# Editing a minibinder against a bacterial Mrr-like N-terminal domain

The target is a bacterial protein containing a restriction system Mrr-like N-terminal domain, and the binder is a helical minibinder of 83 residues. Every structure here is modelled, and every verdict on binding is a prediction from those models, not a measurement.

Target sequence: MPKIRVRHGENEIELDGDLDFIAQNLKSFYERLGLVGGKTSPATLKQDILSSEKPKEKGAIPTPVEFYKSKGKTDGISQILIFGKYLEQYMDKPEFTRADVNALTSQAKFSKDIHSQYFTNAVKQGLLRMHDGGKYSLTLSAEEILSAL

Starting design: SPESERLDFSDEFIRDVFFAVINGDITFEQGMRVFRMMTRESQRRMLDFIRDFLAHDQGFDPEQYRRARRLLALFERIARASQ

Here is the predicted structure of the unmutated complex.
């Protein structure tokens, strides 16, 4: 069972699986650190000759505050959905905790943590699904709300 | 209660009490008892929090909003009576 552990500075990744899986995730790891030029998977490298029609302006990950402000909603439940989407989309955390969300609100310089009651109500409204260990995930209803922002 | 016997509560505790009342986890009377124990400053922060909660759509259900409005009225009455 192939297994590799790679560390660069304070960043570290450990991968366990077949070689193609390992290669793909190592490439993604180094791309996030800015250590690899270009923006392509191995398969896409062969296509670069033929197609550059997709301007990849998503190379820069927005900050949590930039992402939050782009959505235009400020109530506590909306904040959970927006930061939850950030965790899922940019941090590969489709299951997140209250602490994960509040770490992002702290980065965005919010004066107060989002109270646990907002998470409880979001679950009751069908916007979050609760998992073991105090984890939450976005439901389809939450995705519909987020897409309309 | 004499002001020297009142307690200064954190914003986190103030929010815990408010949500406990509007959810029905504690009674209005229990909430009022805690409010009477607060310093005037803590009472002011509680009132400001409830007013802000009610001024915006927070995505809570109608029963929670009805209880919040009733609680605000009760707390305002207590705060006025202690002037």
């Amino acid at each position: 069972m192939p297994k590799i552990r790679v560390r660069h500075g304070e960043n570290e990744i450990e991968l366990d699986g077949d070689l193609d899986f390992i290669a793909q995730n190592l490439k993604s790891f180094y791309e996030r650190l800015g250590l690899v030029g270009g923006k392509t998977s191995p398969a896409t490298l062969k296509q670069d000759i033929l197609s550059s029609e997709k301007p990849k302006e998503k190379g820069a990950i927005p900050t949590p505050v930039e992402f939050y402000k782009s959505k235009g909603k400020t109530d506590g439940i909306s904040q959970i959905l927006i930061f939850g989407k950030y965790l899922e989309q940019y941090m590969d955390k489709p299951e997140f905790t209250r602490a994960d969300v509040n770490a992002l609100t702290s980065q965005a310089k919010f004066s107060k943590d989002i109270h646990s009651q907002y998470f409880t109500n979001a679950v009751k409204q069908g916007l979050l699904r609760m998992h073991d260990g105090g984890k939450y995930s976005l439901t389809l209803s939450a995705e519909e709300i987020l897409s309309a922002l | 209660s004499p002001e020297s016997e009142r307690l200064d509560f954190s914003d986190e505790f103030i929010r815990d009490v408010f949500f406990a009342v509007i959810n029905g986890d504690i009674t209005f009377e229990q909430g009022m008892r805690v409010f009477r124990m607060m310093t005037r400053e803590s009472q002011r922060r509680m009132l400001d929090f409830i007013r802000d909660f009610l001024a915006h759509d927070q995505g809570f259900d109608p029963e929670q909003y009805r209880r919040a409005r009733r609680l605000l009225a009760l707390f305002e009455r207590i705060a006025r009576a202690s002037q």

Along the binder's first helix, Glu12 forms a salt bridge with target Arg98, and Phe19 rests against target His115, Gln117 and Tyr118. Binder Arg15, Asp16 and Asn23 hydrogen-bond to the target's Asp113 backbone, His115 and Gln117, respectively. The binder's stretch from Gln58 to Gln64, a loop leading into the fourth helix, meets target Gln117, Tyr118, Asn121, Lys124 and Gln125.

Each variant edits the binder and is compared with the template, the best design so far.

## 1. Positions 19 and 53

With alanine in place of Phe19 and tyrosine in place of Phe53, the variant is a poorer predicted binder. It has no reliable pose. Alanine removes the ring lying against target His115, Gln117 and Tyr118, whereas binder Phe53 only grazes target Tyr118. The lost ring is the likelier cause, though neither edit is isolated.

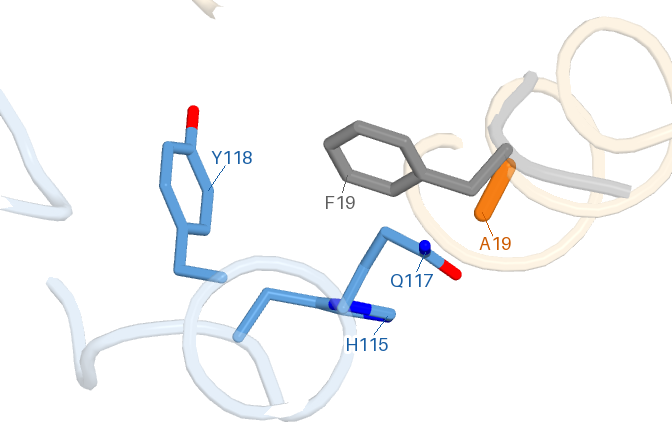
Alanine in place of Phe19, overlaid on the earlier pose by target His115, Gln117 and Tyr118, with the old side chain gray, the new one orange and target residues blue. In every panel, a dashed line is a polar contact in that particular model; a bond that most other predictions lack is treated as absent in the text.

## 2. Positions 58 and 61

Leucine in place of Gln58, with lysine in place of Asp61, is predicted to stabilize the complex. The pose shifts. Where glutamine met target Tyr118, leucine also reaches Asp75 and Ile77, and its backbone takes over binder Gly59's hydrogen bond to target Gln125. Lysine gives up the salt bridge to target Lys124. Broader packing may outweigh that loss, but the credit cannot be divided. Both edits enter the template.

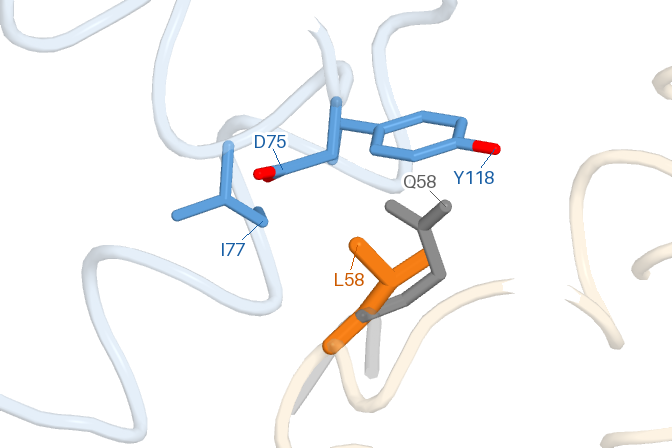
Leucine in place of Gln58 by target Asp75, Ile77 and Tyr118, with the old binder overlaid on the new pose.

## 3. Positions 7 and 13

Phenylalanine in place of Leu7 and leucine in place of Phe13 give a poorer predicted binder. In the template, Leu7 touches target Leu19 and Asp20, and Phe13 touches target Leu26. Either change in size could spoil the fit, but no dependable pose emerges to show how.

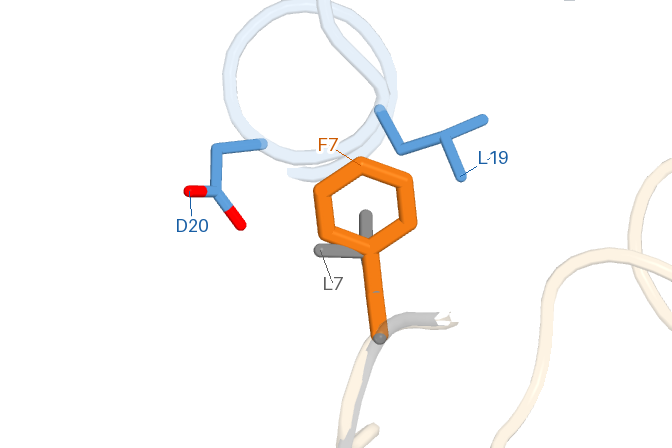
Phenylalanine in place of Leu7, overlaid on the earlier pose by target Leu19 and Asp20.

## 4. Position 58

Phenylalanine in place of Leu58 is predicted to destabilize the complex severely. The model cannot place this variant with confidence. Leucine fits against target Asp75, Ile77 and Tyr118, and a larger, rigid ring probably suits that space badly despite also being hydrophobic.

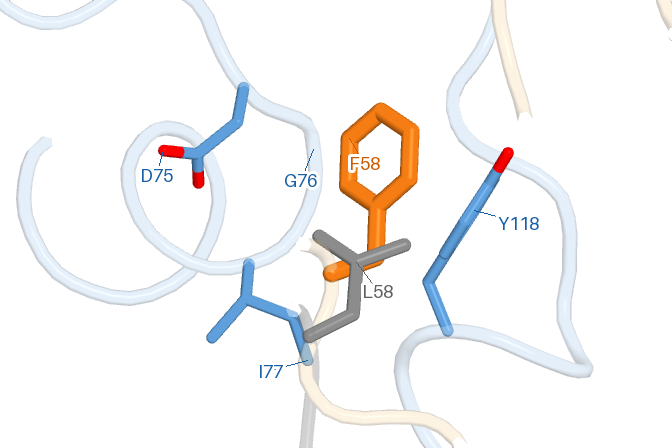
Phenylalanine in place of Leu58, with target Asp75, Gly76, Ile77 and Tyr118.

## 5. Positions 7 and 33

Valine in place of Leu7 and tyrosine in place of Arg33 leave predicted binding about the same. The pose shifts, and neither new residue keeps a steady contact. Leucine's packing and arginine's hydrogen bond to the backbone of target Lys3 therefore seem dispensable. The template stays.

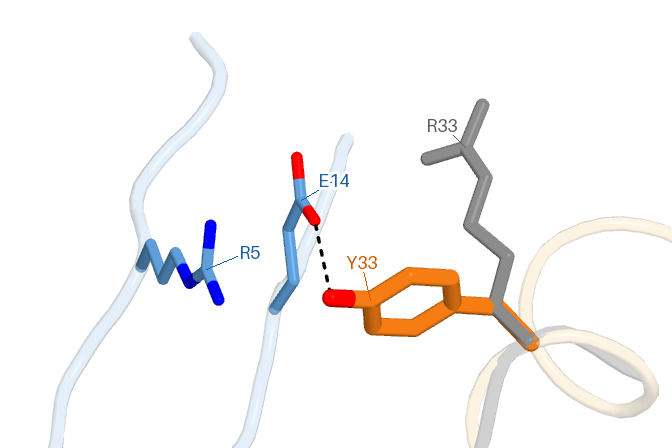
Tyrosine in place of Arg33 by target Arg5 and Glu14, with the old binder overlaid on the new pose.

## 6. Position 15

Glutamate in place of Arg15 makes a far better predicted binder. Arginine hydrogen-bonds to the backbone of target Asp113 but holds its positive charge near target Lys112. In a shifted pose, glutamate forms a salt bridge with that lysine and still packs against target His115. Turning repulsion into attraction likely explains the gain, and the edit joins the template.

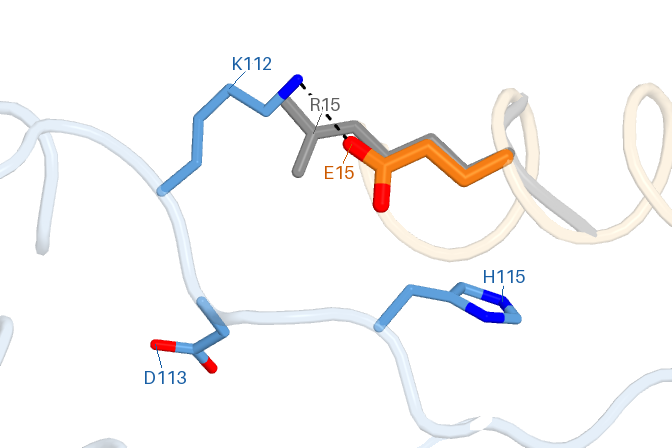
Glutamate in place of Arg15 by target Lys112, Asp113 and His115, with the old binder overlaid on the new pose.

## 7. Positions 8 and 25

With arginine in place of Asp8 and tyrosine in place of Asp25, predicted stability hardly moves. Asp8 lies against target Gly37, and Asp25 brushes target Pro2 and Lys3. Neither replacement holds a contact as the pose shifts, suggesting that these loop positions contribute little. The edits are dropped.

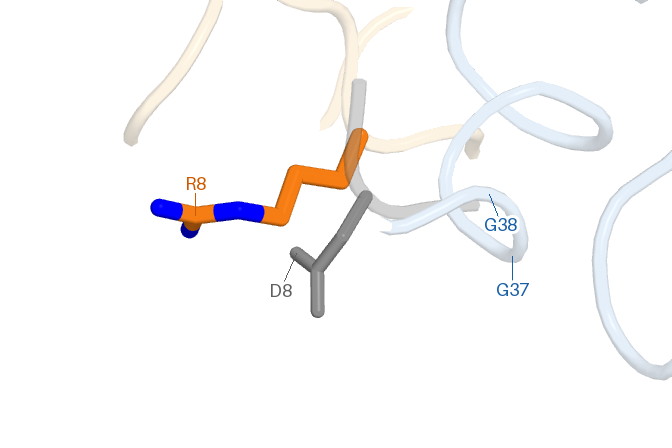
Arginine in place of Asp8, with target Gly37 and Gly38.

## 8. Positions 30 and 60

Methionine in place of Gln30 and leucine in place of Phe60 yield a much poorer predicted binder. No trustworthy pose results. In the template, Gln30 meets target Pro2 and Leu19, while Phe60 lies against target Tyr118 and Asn121. Leucine may be a weak substitute for that flat ring, although methionine could share the blame.

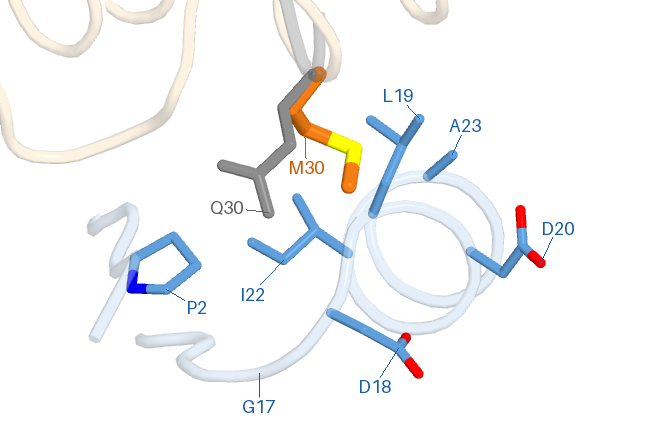
Methionine in place of Gln30, overlaid on the earlier pose near target Pro2, Leu19 and their neighbours.

## 9. Positions 29 and 33

Aspartate in place of Glu29, with tyrosine in place of Arg33, has little effect on predicted binding. The pose shifts, position 29 loses its faint touch on target Leu19, and position 33 moves from that leucine to target Glu14. This side of the binder's second helix appears tolerant. The template is unchanged.

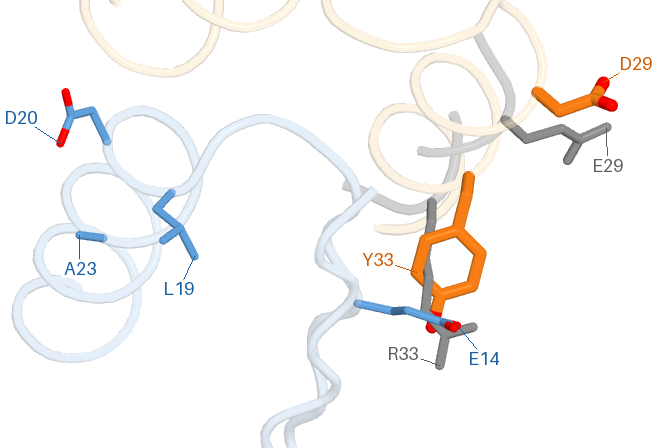
Tyrosine in place of Arg33 and aspartate in place of Glu29, with target Glu14, Leu19, Asp20 and Ala23.

## 10. Positions 57 and 61

Glutamate in place of Asp57 and aspartate in place of Lys61 are predicted to stabilize the complex greatly. Neither old residue has a steady contact. In a different pose, the longer Glu57 packs against target Asp75 and Tyr118 and hydrogen-bonds to the backbone of target Gly76, despite sharing Asp75's negative charge. Asp61 restores the salt bridge to target Lys124. Either edit or both may drive the gain, and both are carried forward.

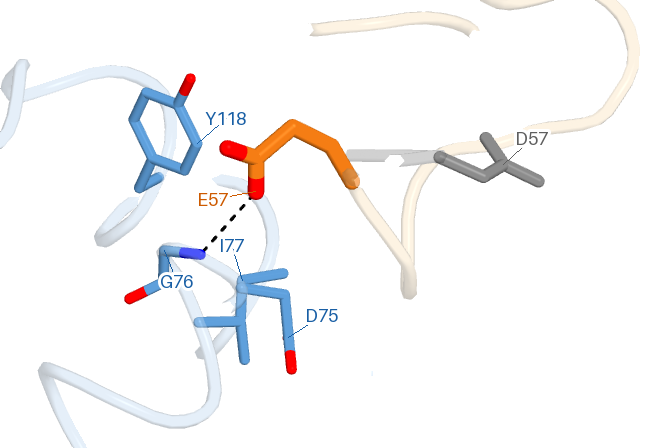
Glutamate in place of Asp57, with target Asp75, Gly76, Ile77 and Tyr118.

## 11. Position 53

Arginine in place of Phe53 gives a far poorer predicted binder. It has no convincing pose, and the phenylalanine's slight touch on target Tyr118 does not explain so large a loss. Perhaps the ring supports the binder's own fold in a way a charged side chain cannot.

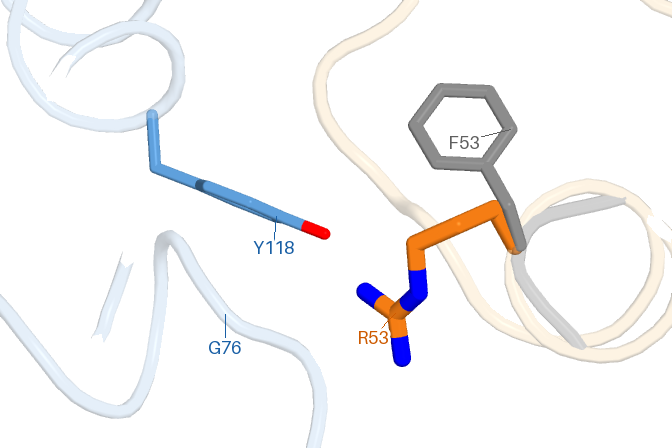
Arginine in place of Phe53, overlaid on the earlier pose by target Gly76 and Tyr118.

## 12. Position 19

Leucine in place of Phe19 is predicted to destabilize the complex sharply. As in the variant carrying alanine here, the pose is uncertain. This edit stands alone, and it suggests that target His115, Gln117 and Tyr118 favor a broad aromatic face over a smaller hydrophobic group.

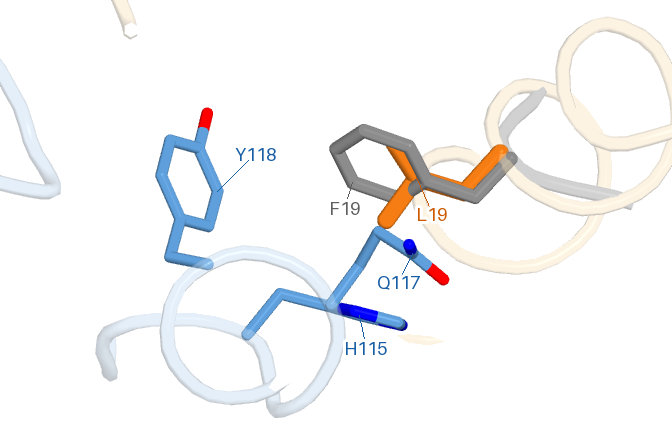
Leucine in place of Phe19, overlaid on the earlier pose by target His115, Gln117 and Tyr118.

## 13. Positions 7 and 61

With valine in place of Leu7 and proline in place of Asp61, the variant is a much poorer predicted binder. Proline loses the salt bridge to target Lys124 and only skims target Asn121. The pose shifts, and binder Glu57 lets go of target Gly76 and Tyr118. Valine, which grazes target Glu12 and Glu14, was tolerated in variant 5, so the uncharged, rigid proline is the stronger suspect.

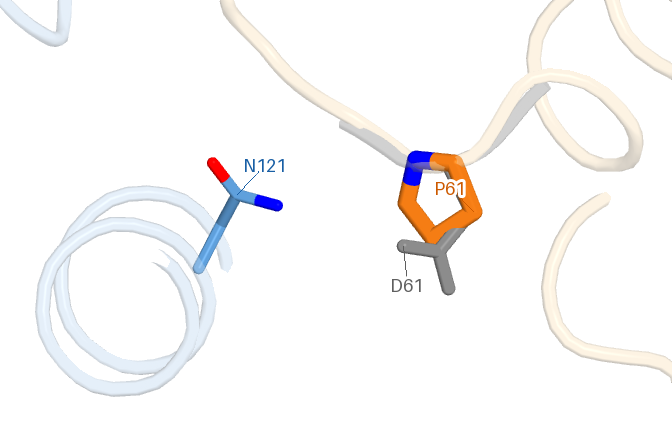
Proline in place of Asp61 by target Asn121, with the old binder overlaid on the new pose.

## 14. Position 15

Serine in place of Glu15 is predicted to destabilize the complex. In a shifted pose, serine still touches target His115 but has no salt bridge to target Lys112. Together with variant 6, this suggests that a negative charge helps here, beyond simply removing a positive one.

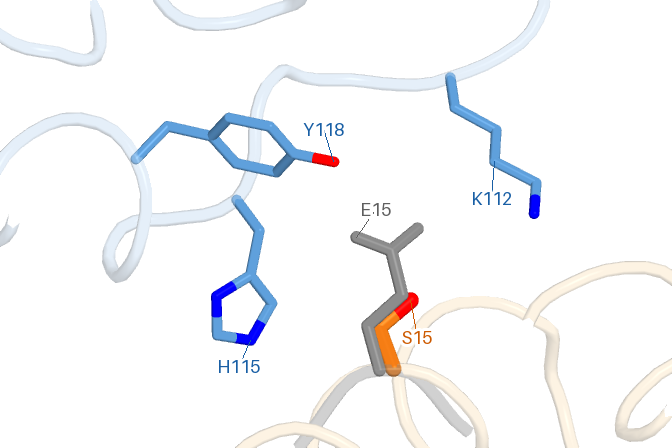
Serine in place of Glu15, with target Lys112, His115 and Tyr118.

## 15. Positions 58 and 60

Phenylalanine in place of Leu58 and histidine in place of Phe60 produce a far poorer predicted binder. As the pose shifts, position 58 moves from target Asp75 to Ile77 and Ser78, and the more polar histidine abandons target Tyr118 and Asn121. Binder Glu57 also loses its hydrogen bond to target Gly76. Phe58 was already costly alone, so histidine's share is unclear.

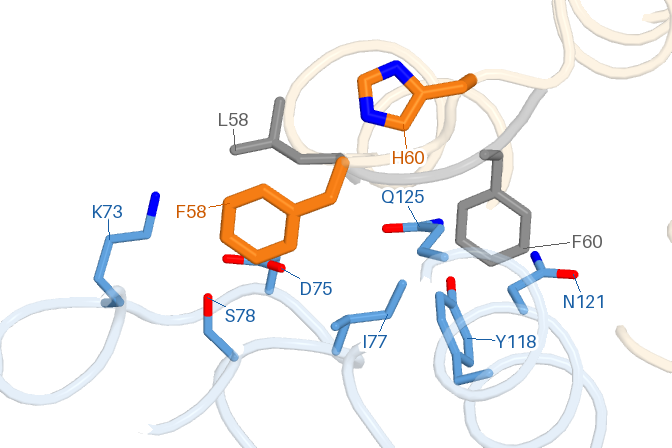
Phenylalanine in place of Leu58 and histidine in place of Phe60, with target residues including Asp75, Ile77, Ser78, Tyr118 and Asn121.

## 16. Position 64

Tyrosine in place of Gln64 is predicted to destabilize the complex substantially. Glutamine hydrogen-bonds to target Asn121, whereas tyrosine makes only glancing contact with target Gln117 and Asn121. The pose shifts, and binder Asp61 no longer packs against target Lys124. A flexible amide seems to suit this polar spot better than a bulky ring.

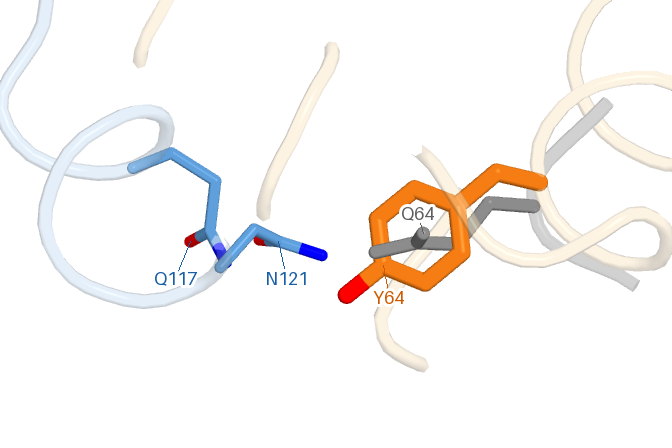
Tyrosine in place of Gln64 by target Gln117 and Asn121, with the old binder overlaid on the new pose.

## What the target wants from a binder

The best design is variant 10, a far better predicted binder than the start, with a confidently modelled interface. It carries glutamate in place of Arg15, glutamate in place of Asp57 and leucine in place of Gln58.

Final design: SPESERLDFSDEFIEDVFFAVINGDITFEQGMRVFRMMTRESQRRMLDFIRDFLAHELGFDPEQYRRARRLLALFERIARASQ

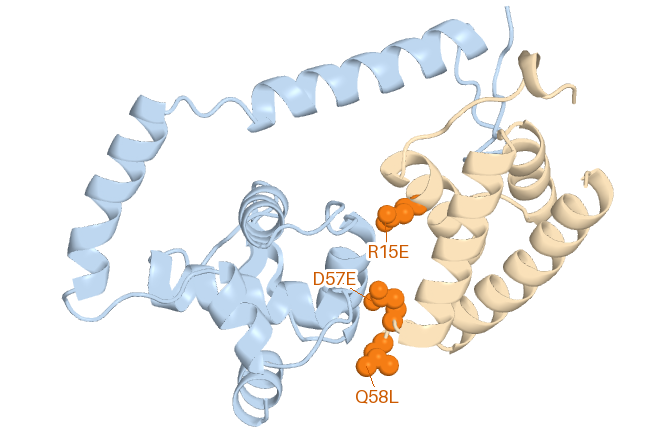
The whole final complex, with the target pale blue, the binder pale orange and side chains that differ from the start as orange spheres.

The predictions favor acidic binder residues facing the target's positive charges: Glu15 at Lys112 and, on less direct evidence, Asp61 at Lys124. They favor Phe19 against target His115, Gln117 and Tyr118, Gln64 bonding to target Asn121, and probably Phe60 against target Tyr118 and Asn121. Binder Glu57 and Leu58 appear to suit the patch around target Asp75, though each arrived with another edit.

Binder Glu12, Asp16, Asn23 and Gly59 supply polar contacts to target Arg98, His115, Gln117 and Gln125, respectively, but their importance is untested. Binder positions 8, 25, 29 and 33 seem to matter little.

In the binder, the predictions argue against a positive or neutral side chain at 15, a smaller one at 19, arginine at 53, bulky rings at 58 or 64, and probably proline at 61.